# Antibody variants against the Sin3a PAH domain

Our target was the PAH domain of human paired amphipathic helix protein Sin3a: SKHGGGTESLFFDKVRKALRSAEAYENFLRCLVIFNQEVISRAELVQLVSPFLGKFPELFNWFKNFLGYK

We began with this antibody Fv, its heavy chain (HC) and light chain (LC) each numbered sequentially: VH: QVQLQQSGPRLVRPSQTLSLTCAISGDSVSSTNSAWSWIRQSPSRGLEWLGRTLLRRGWYDDYAVSVKSRITVNPDTSRNQFTLQLNSVTPEDTALYYCARSYSTDDKGTYAFDYWGQGTLVTVSS VL: QSALTQPASVSGSPGQSITISCTGTSSNIGANNYISWYQQHPDKAPKVLLYEVSTRASGVSSRFSGSKSGNTASLTISGLQAEDQADYHCSSLDGPLQIVFGGGTKLTVL

In silico complex, binder last:
């Protein structure tokens, strides 16, 4: 998704570095692809990315706010 | 009232393709609030989700990892039904096969199966 | 071997409460709330009782309730009745677009 431009790019770069695994980062991105296809809901996406972002509260909170999730 | 009616052969030989059909009444296979699954049950493995087909931005198929190399689930909008094809069967595929619907408008019921077909016992044997 | 562990059998007397456990891992029950429970009488298809951990399906008695803690989901049946004698199955999402079931629990009402 392309909302906020540079801010989104910075977020993804931080996630890639935080996960320290190309496999983990690719799996995180795969969840976003499925969401963009509307196969899963916003609520489901938040649950599915928790294993990737849950250890990084600032990143996870930014992601939830970006989605408009509460 | 939603009803799912199954049909298909009950005896399949090893290495052949198992094919089952699930006819839908009371809903549409192309409903964007529904997803259409095949689930099987055996004494040794219990209930086992095999895969589904659903319409969202397009048609999508999702398959259980254990069978994804051999399975196809297809919608048939003209007959309001969906099918299971499972290739290269072995005796381990002997099971009671169900079709089932999941339905959700609020994101909560997406993986809950609220209507089931009557079941088809398929035996894979020479 | 089922991905979710349930006791093979549970028994109770009419009027009592019983609880059936469903234990998974941090990749399924611990990671999401897409957890459902099904009742299956002999020679019948399963019937959904609960979804999203604790939400009762339409027409299901309030005697059936659900919860989860950590990697374990629980189904509680209060005020046991003879017709509750059946097999009970749990299910959970196990990563994106993968669904797993428990091995099933036979409930006997004595």
């Amino acid at each position: 998704s392309k909302h906020g431009g540079g801010t989104e790019s910075l977020f993804f770069d931080k996630v890639r570095k935080a996960l320290r695994s190309a496999e983990a980062y690719e799996n995180f991105l795969r969840c976003l692809v499925i969401f963009n296809q509307e196969v899963i809901s916003r609520a489901e996406l938040v649950q599915l990315v928790s294993p990737f972002l849950g250890k990084f509260p600032e990143l996870f909170n930014w992601f939830k706010n970006f989605l408009g999730y509460k | 009232q939603v009803q799912l009616q199954q049909s298909g052969p009950r005896l399949v030989r090893p290495s052949q393709t198992l094919s089952l059909t699930c006819a839908i009444s009371g809903d549409s296979v192309s409903s964007t609030n529904s997803a259409w699954s095949w689930i099987r049950q055996s004494p040794s493995r219990g209930l086992e989700w095999l895969g589904r087909t659903l319409l969202r931005r397009g048609w999508y198929d999702d398959y259980a990892v254990s069978v994804k190399s051999r399975i196809t689930v297809n919608p048939d909008t003209s007959r309001n039904q969906f099918t299971l094809q499972l290739n290269s069967v072995t005796p381990e595929d002997t099971a009671l096969y169900y079709c089932a619907r999941s339905y959700s408008t609020d994101d909560k019921g997406t993986y809950a199966f609220d209507y089931w077909g009557q079941g088809t016992l398929v035996t894979v044997s020479s | 071997q089922s991905a979710l562990t349930q006791p093979a059998s549970v028994s109770g007397s009419p009027g009592q409460s019983i609880t059936i456990s469903c234990t998974g891992t941090s990749s399924n029950i611990g990671a999401n709330n897409y957890i459902s429970w099904y009742q299956q009488h002999p020679d019948k298809a399963p019937k959904v009782l609960l979804y999203e951990v604790s939400t009762r399906a339409s027409g299901v008695s309030s005697r059936f309730s659900g919860s989860k803690s950590g990697n374990t989901a629980s189904l509680t049946i209060s005020g046991l009745q003879a017709e509750d004698q059946a097999d009970y199955h749990c299910s959970s999402l196990d990563g994106p677009l993968q669904i797993v079931f428990g091995g099933g629990t036979k409930l006997t009402v004595l």

Every structure and binding effect here was computed, and none was measured.

## HC S31→N

When we put S31→N into the first HC loop, predicted affinity held about level. Neither version had a reliable placement on the target, so we had no contacts to interpret. The starting sequence remained our working design.

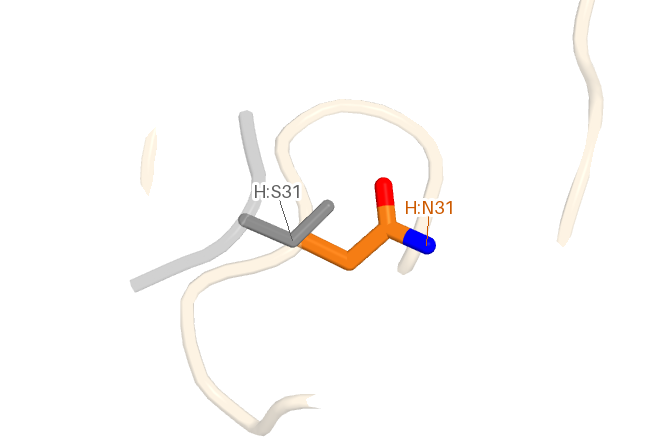
HC S31→N, old side chain gray and new one orange, with no target residue (blue in other close-ups) near enough to draw. Here and below, any dashes link polar atoms that lie close in one sampled model; some don't hold up in repeat predictions, and the text doesn't count them.

## LC P96→E

Honestly, the LC P96→E variant looked like a wash in the predictions. It traded a rigid proline in the third loop for an acid, but the binding position stayed uncertain, and we kept proline.

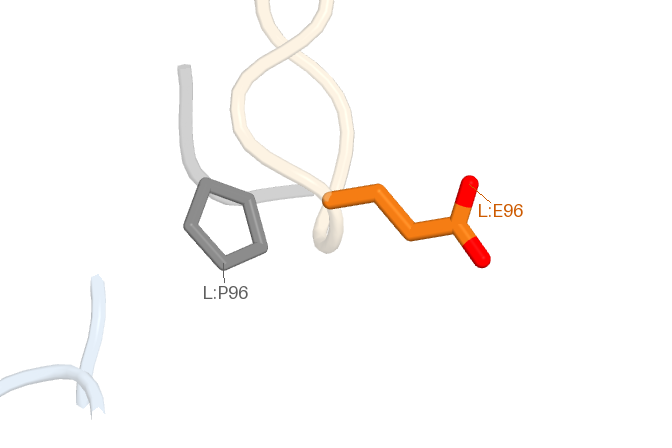
LC P96→E, the old binder overlaid on the new pose, with no target residue nearby.

## LC Y34→F

Following LC Y34→F, computed binding was essentially unaltered. This removed a hydroxyl from the first loop, though without a trustworthy complex it told us little about that group. Tyrosine stayed.

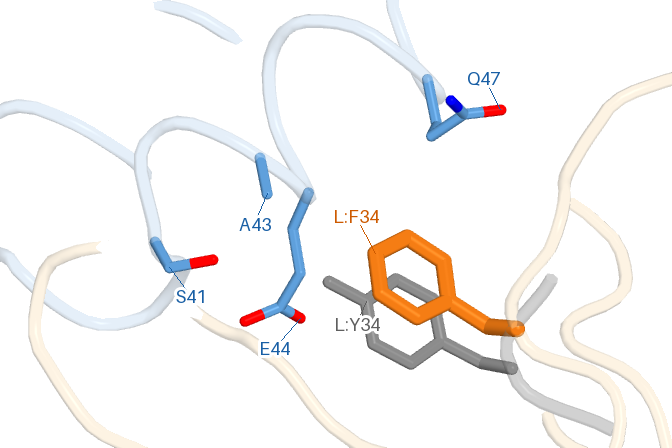
LC Y34→F with target S41, A43, E44 and Q47.

## LC N32→Y and LC P96→G

Together, LC N32→Y and P96→G left the antibody binding far more tightly, by prediction, and now we had a credible complex. In the first loop, LC Y32 hydrogen-bonded to the backbone of target L48 and lay against L48 and P51, a nonpolar helical patch suited to a ring. LC G96 only grazed target N27 and R30.

The tyrosine may have supplied an anchor while glycine relaxed the third loop, but we could not divide the credit. Both entered the working design.

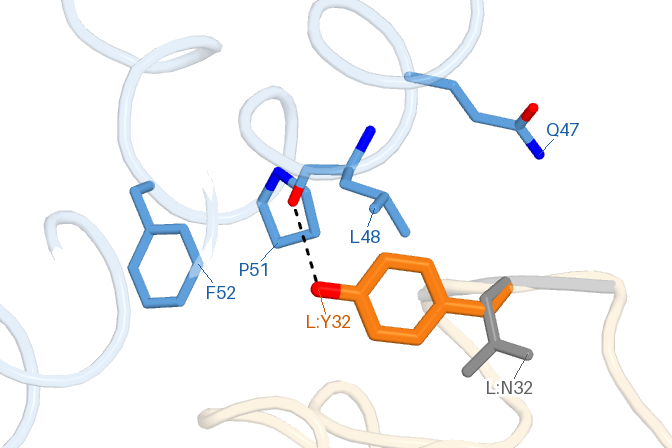
LC N32→Y with target Q47, L48, P51 and F52, the old binder overlaid on the new pose.

## HC R56→H

When we put R56→H into the second HC loop, predicted affinity fell sharply. Arginine had rested against target loop residues E38 and V39; with histidine, the complex could no longer be placed reliably. A shorter, mostly neutral side chain plausibly lacked the reach and charge for this acidic spot. We kept arginine.

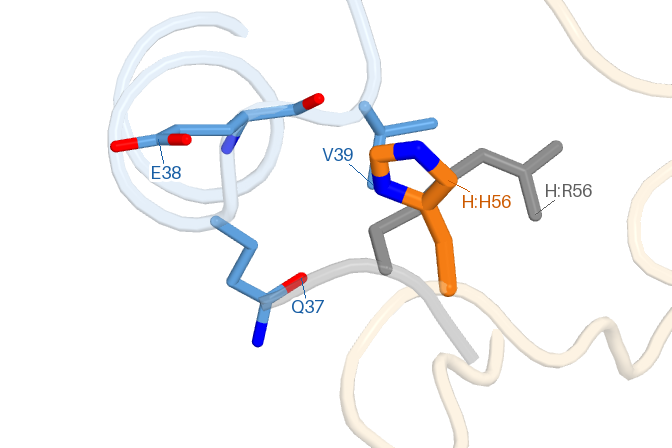
HC R56→H with target Q37, E38 and V39.

## HC R57→T

Next door, HC R57→T looked like a step backward in modelled binding. Arginine had formed a salt bridge with target E38 and hydrogen bonds to the backbone of N36 and Q37. Threonine still bonded to Q37 and touched E38, but lost the salt bridge and the N36 bond. A new salt bridge from HC K108 to target E44 apparently could not compensate, so arginine stayed.

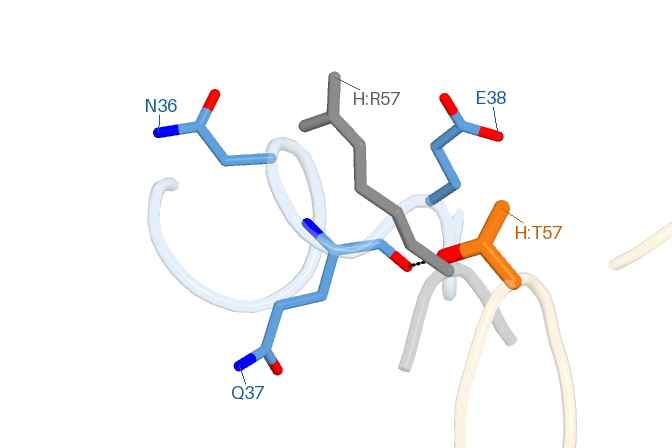
HC R57→T with target N36, Q37 and E38.

## LC Y34→N

Following LC Y34→N, predicted binding was reduced. Tyrosine had hydrogen-bonded to target E44, whereas asparagine, presumably too short, made no lasting contact. We kept tyrosine. Why had phenylalanine been tolerated earlier? Perhaps because that design had no settled interface to disturb.

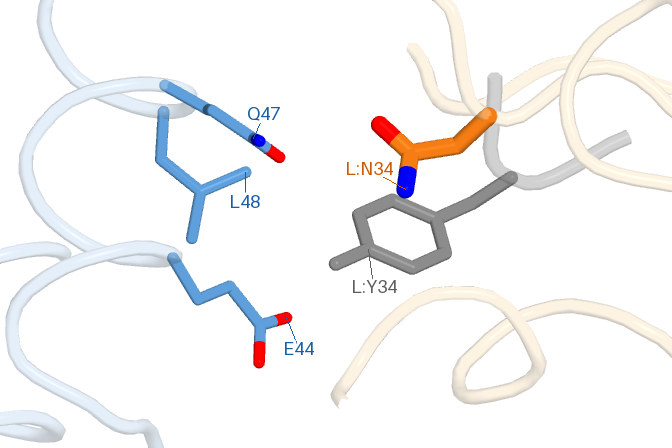
LC Y34→N with target E44, Q47 and L48.

## LC G96→E

LC G96→E was expected to leave the antibody binding less tightly. Where glycine had brushed target N27 and R30, glutamate brought a negative charge near target E23, suggesting repulsion. Glutamate had matched proline earlier, but in designs with no dependable placement. Glycine stayed.

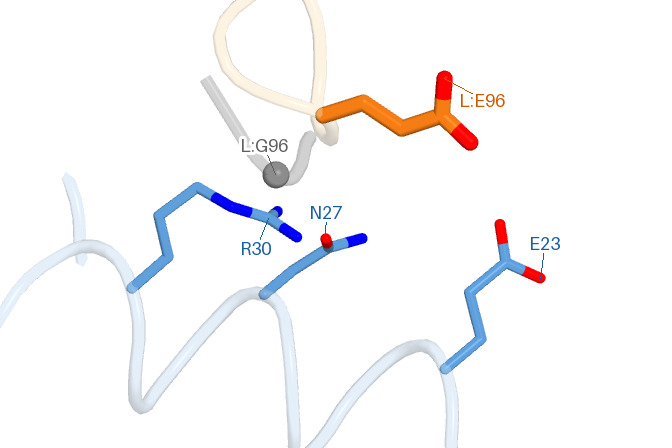
LC G96→E with target E23, N27 and R30.

## LC A31→L

When we put A31→L into the first LC loop, predicted affinity rose. Alanine had touched only target P51, while leucine reached F52 as well, plausibly burying more of that greasy patch. LC Y34 also gained a hydrogen bond to target Q47. Leucine joined the working design.

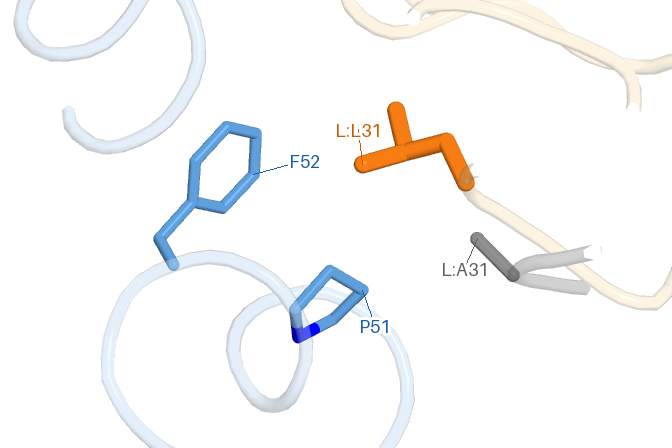
LC A31→L with target P51 and F52.

## HC T110→Y

Frankly, HC T110→Y looked like a draw in the calculations. Neither side chain at this third-loop position made steady contact with the target, so the ring seemed to have nothing to grip. Contacts elsewhere came and went, and we kept threonine.

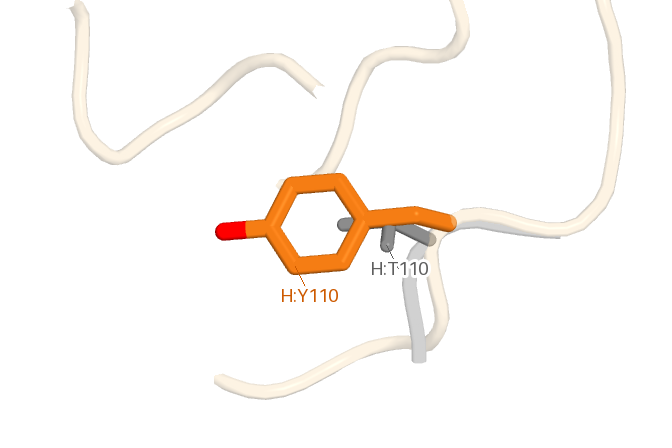
HC T110→Y, with no target residue close enough to show.

## HC R57→K

Following HC R57→K, computed binding was slightly enhanced. Lysine gave up arginine's salt bridge to target E38, but nestled against Q37 and E38 with a backbone-to-backbone hydrogen bond to Q37. HC L54 also met target V39. Unlike threonine, lysine preserved length and positive charge, which may explain their different fates. We carried it forward.

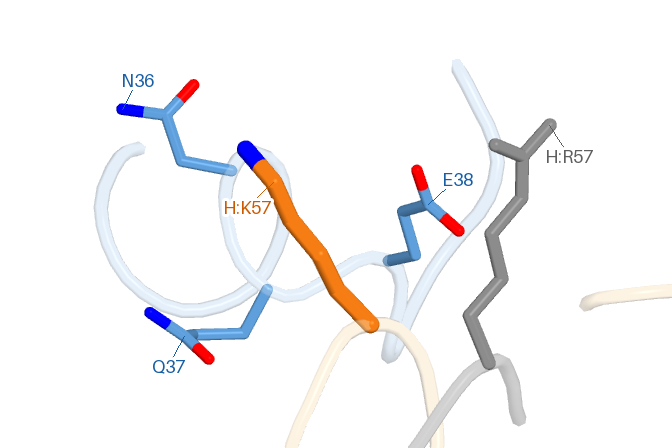
HC R57→K with target N36, Q37 and E38.

## HC D107→V

By prediction, D107→V in the third HC loop left the antibody binding about as tightly. Aspartate had sat against target S41, their backbones hydrogen-bonded. With valine the antibody shifted, and this position leaned on target E44 and Q47 instead. The exchange brought no clear gain, so aspartate stayed.

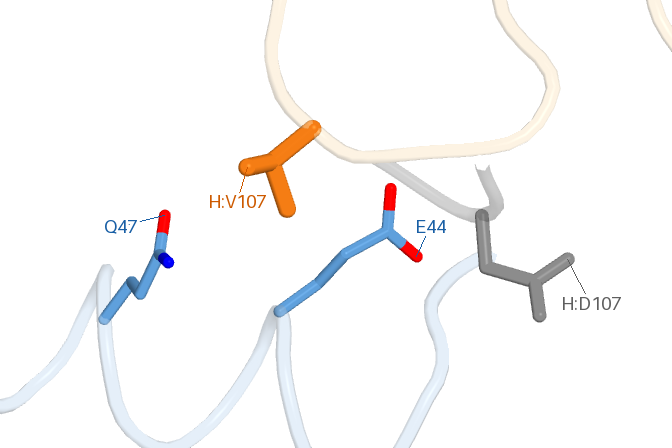
HC D107→V with target E44 and Q47, the old binder overlaid on the new pose.

## HC D107→K

When we put in HC D107→K, predicted affinity edged up. The antibody shifted, and lysine lost the hold on target S41 without finding a steady partner, while HC K57 gained a salt bridge to target E38. Lysine's own contacts did not explain the gain; perhaps positive charge suited a surface bearing E38 and E44. It entered the working design.

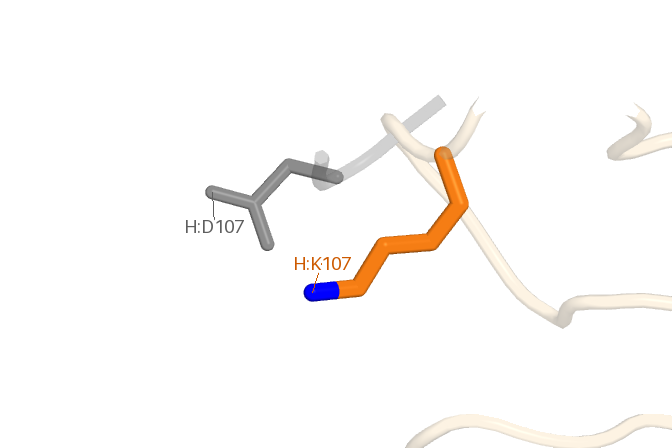
HC D107→K, the old binder overlaid on the new pose, with no target residue in range.

## HC D106→Q

The neighboring substitution, HC D106→Q, looked like an improvement in modelled binding. Aspartate had hydrogen-bonded to target S41 and, through its backbone, to E44, but its charge sat close to that glutamate. Glutamine merely skimmed S41, and the antibody moved, restoring contacts from HC L54 to target V39 and from HC K57 to target Q37. Relieving repulsion may have outweighed the lost bonds. We kept glutamine.

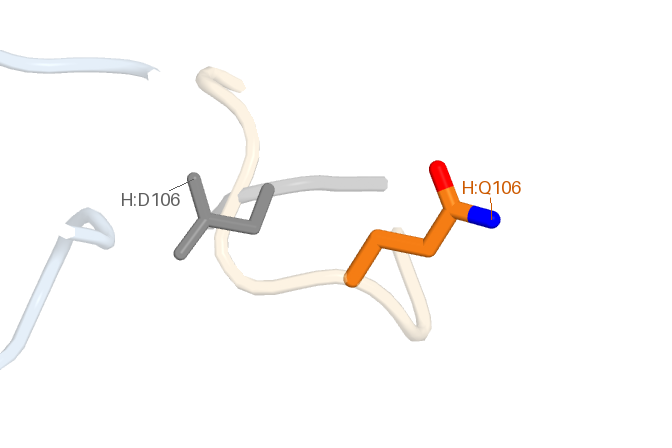
HC D106→Q, the old binder overlaid on the new pose, with no target residue near enough to draw.

## LC L31→A

Following the reversal LC L31→A, predicted binding was weakened. Here both side chains touched target P51, so the local contacts explained little, though leucine presumably covered more surface. Elsewhere, HC Y60 lost touch with target Q37 and V39, and LC L97 with target C31. Leucine stayed.

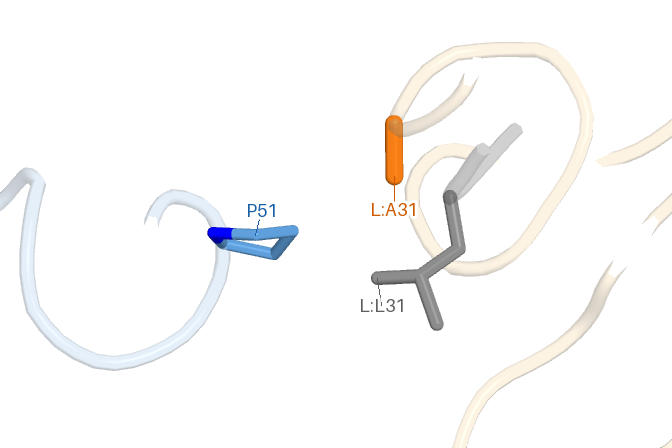
LC L31→A with target P51.

## HC K107→D and LC G95→L

HC K107→D with LC G95→L was computed to leave the antibody binding less tightly. In the working design, lysine now lay against target I40 and S41; aspartate retained only a backbone hydrogen bond to S41. In the third LC loop, glycine had scarcely reached target N27 and F52, while leucine pressed on P51 and F52. The returning negative charge was a reasonable suspect, but we could not separate the substitutions, and kept neither.

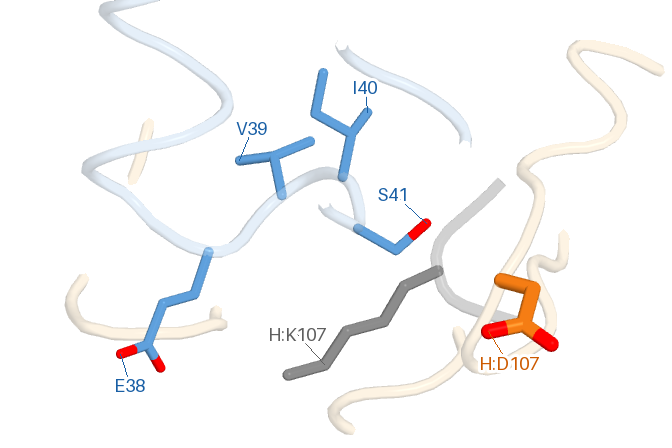
HC K107→D with target E38, V39, I40 and S41.

## LC L97→Q

When we put L97→Q into the third LC loop, predicted affinity dropped steeply. Leucine had fitted against R30, C31 and I34 on a target helix. Glutamine lost C31, the antibody shifted, and HC L54 and K57 let go of target V39 and Q37, respectively. A polar amide was probably a poor match for this largely nonpolar site. We kept leucine.

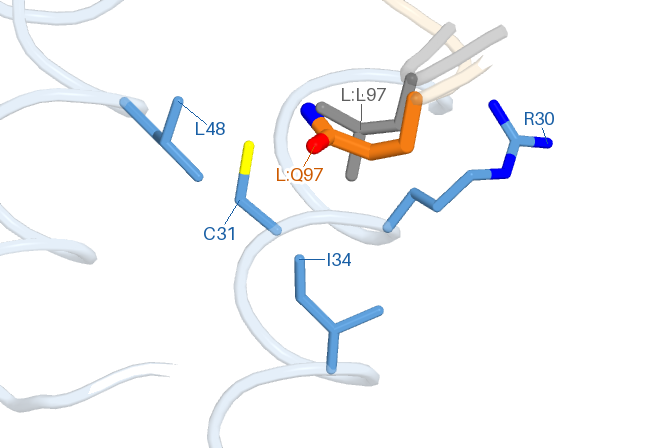
LC L97→Q with target R30, C31, I34 and L48.

## HC K107→S

Honestly, HC K107→S looked like a setback in the predictions. Serine lost lysine's packing against target I40 and S41, along with the backbone bond to S41. HC T105 picked up contacts nearby, apparently not enough to replace a long, positive side chain. Lysine stayed.

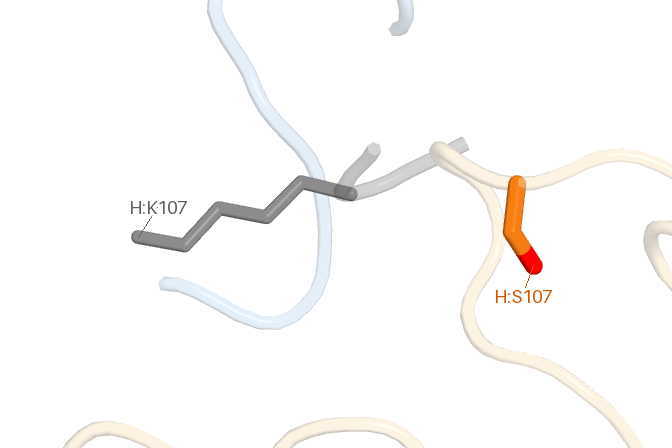
HC K107→S, the old binder overlaid on the new pose, with no target residue nearby.

## HC R57→K, D106→Q and D107→K with LC A31→L, N32→Y and P96→G

Our best design carried these substitutions and was predicted to bind far better than the start, with a confidently modelled interface: VH: QVQLQQSGPRLVRPSQTLSLTCAISGDSVSSTNSAWSWIRQSPSRGLEWLGRTLLRKGWYDDYAVSVKSRITVNPDTSRNQFTLQLNSVTPEDTALYYCARSYSTQKKGTYAFDYWGQGTLVTVSS VL: QSALTQPASVSGSPGQSITISCTGTSSNIGLYNYISWYQQHPDKAPKVLLYEVSTRASGVSSRFSGSKSGNTASLTISGLQAEDQADYHCSSLDGGLQIVFGGGTKLTVL

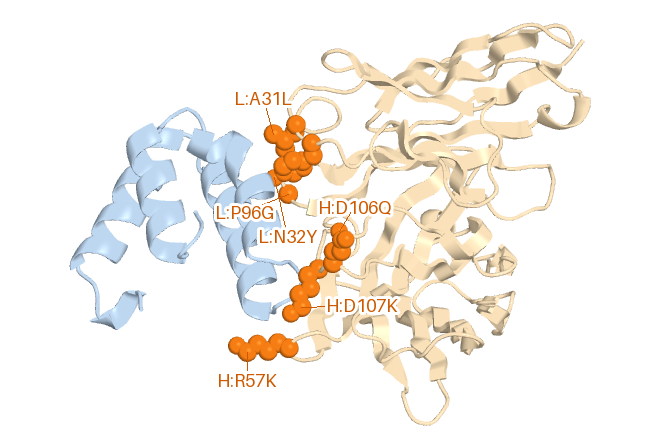
The whole final complex, target pale blue and binder pale orange, with side chains that differ from the start as orange spheres.

So what did this target want? On its helices, the predictions favored nonpolar packing: leucine at LC 97 against target C31 and I34, and leucine at LC 31 beside target P51. They favored tyrosine at LC 32 on target L48 and P51, introduced together with glycine at LC 96, and tyrosine at LC 34 reaching target E44.

Along the target's loop from E38 to S41, they favored long, positive side chains: arginine at HC 56, lysine or arginine at HC 57, and lysine at HC 107, with neutral glutamine at HC 106. HC L54 and Y60 added packing around target V39, though neither was varied.

The predictions argued against acids near target E23 or E44 and against shortening the contact side chains. Most strongly, they argued against histidine at HC 56 and polar glutamine at LC 97.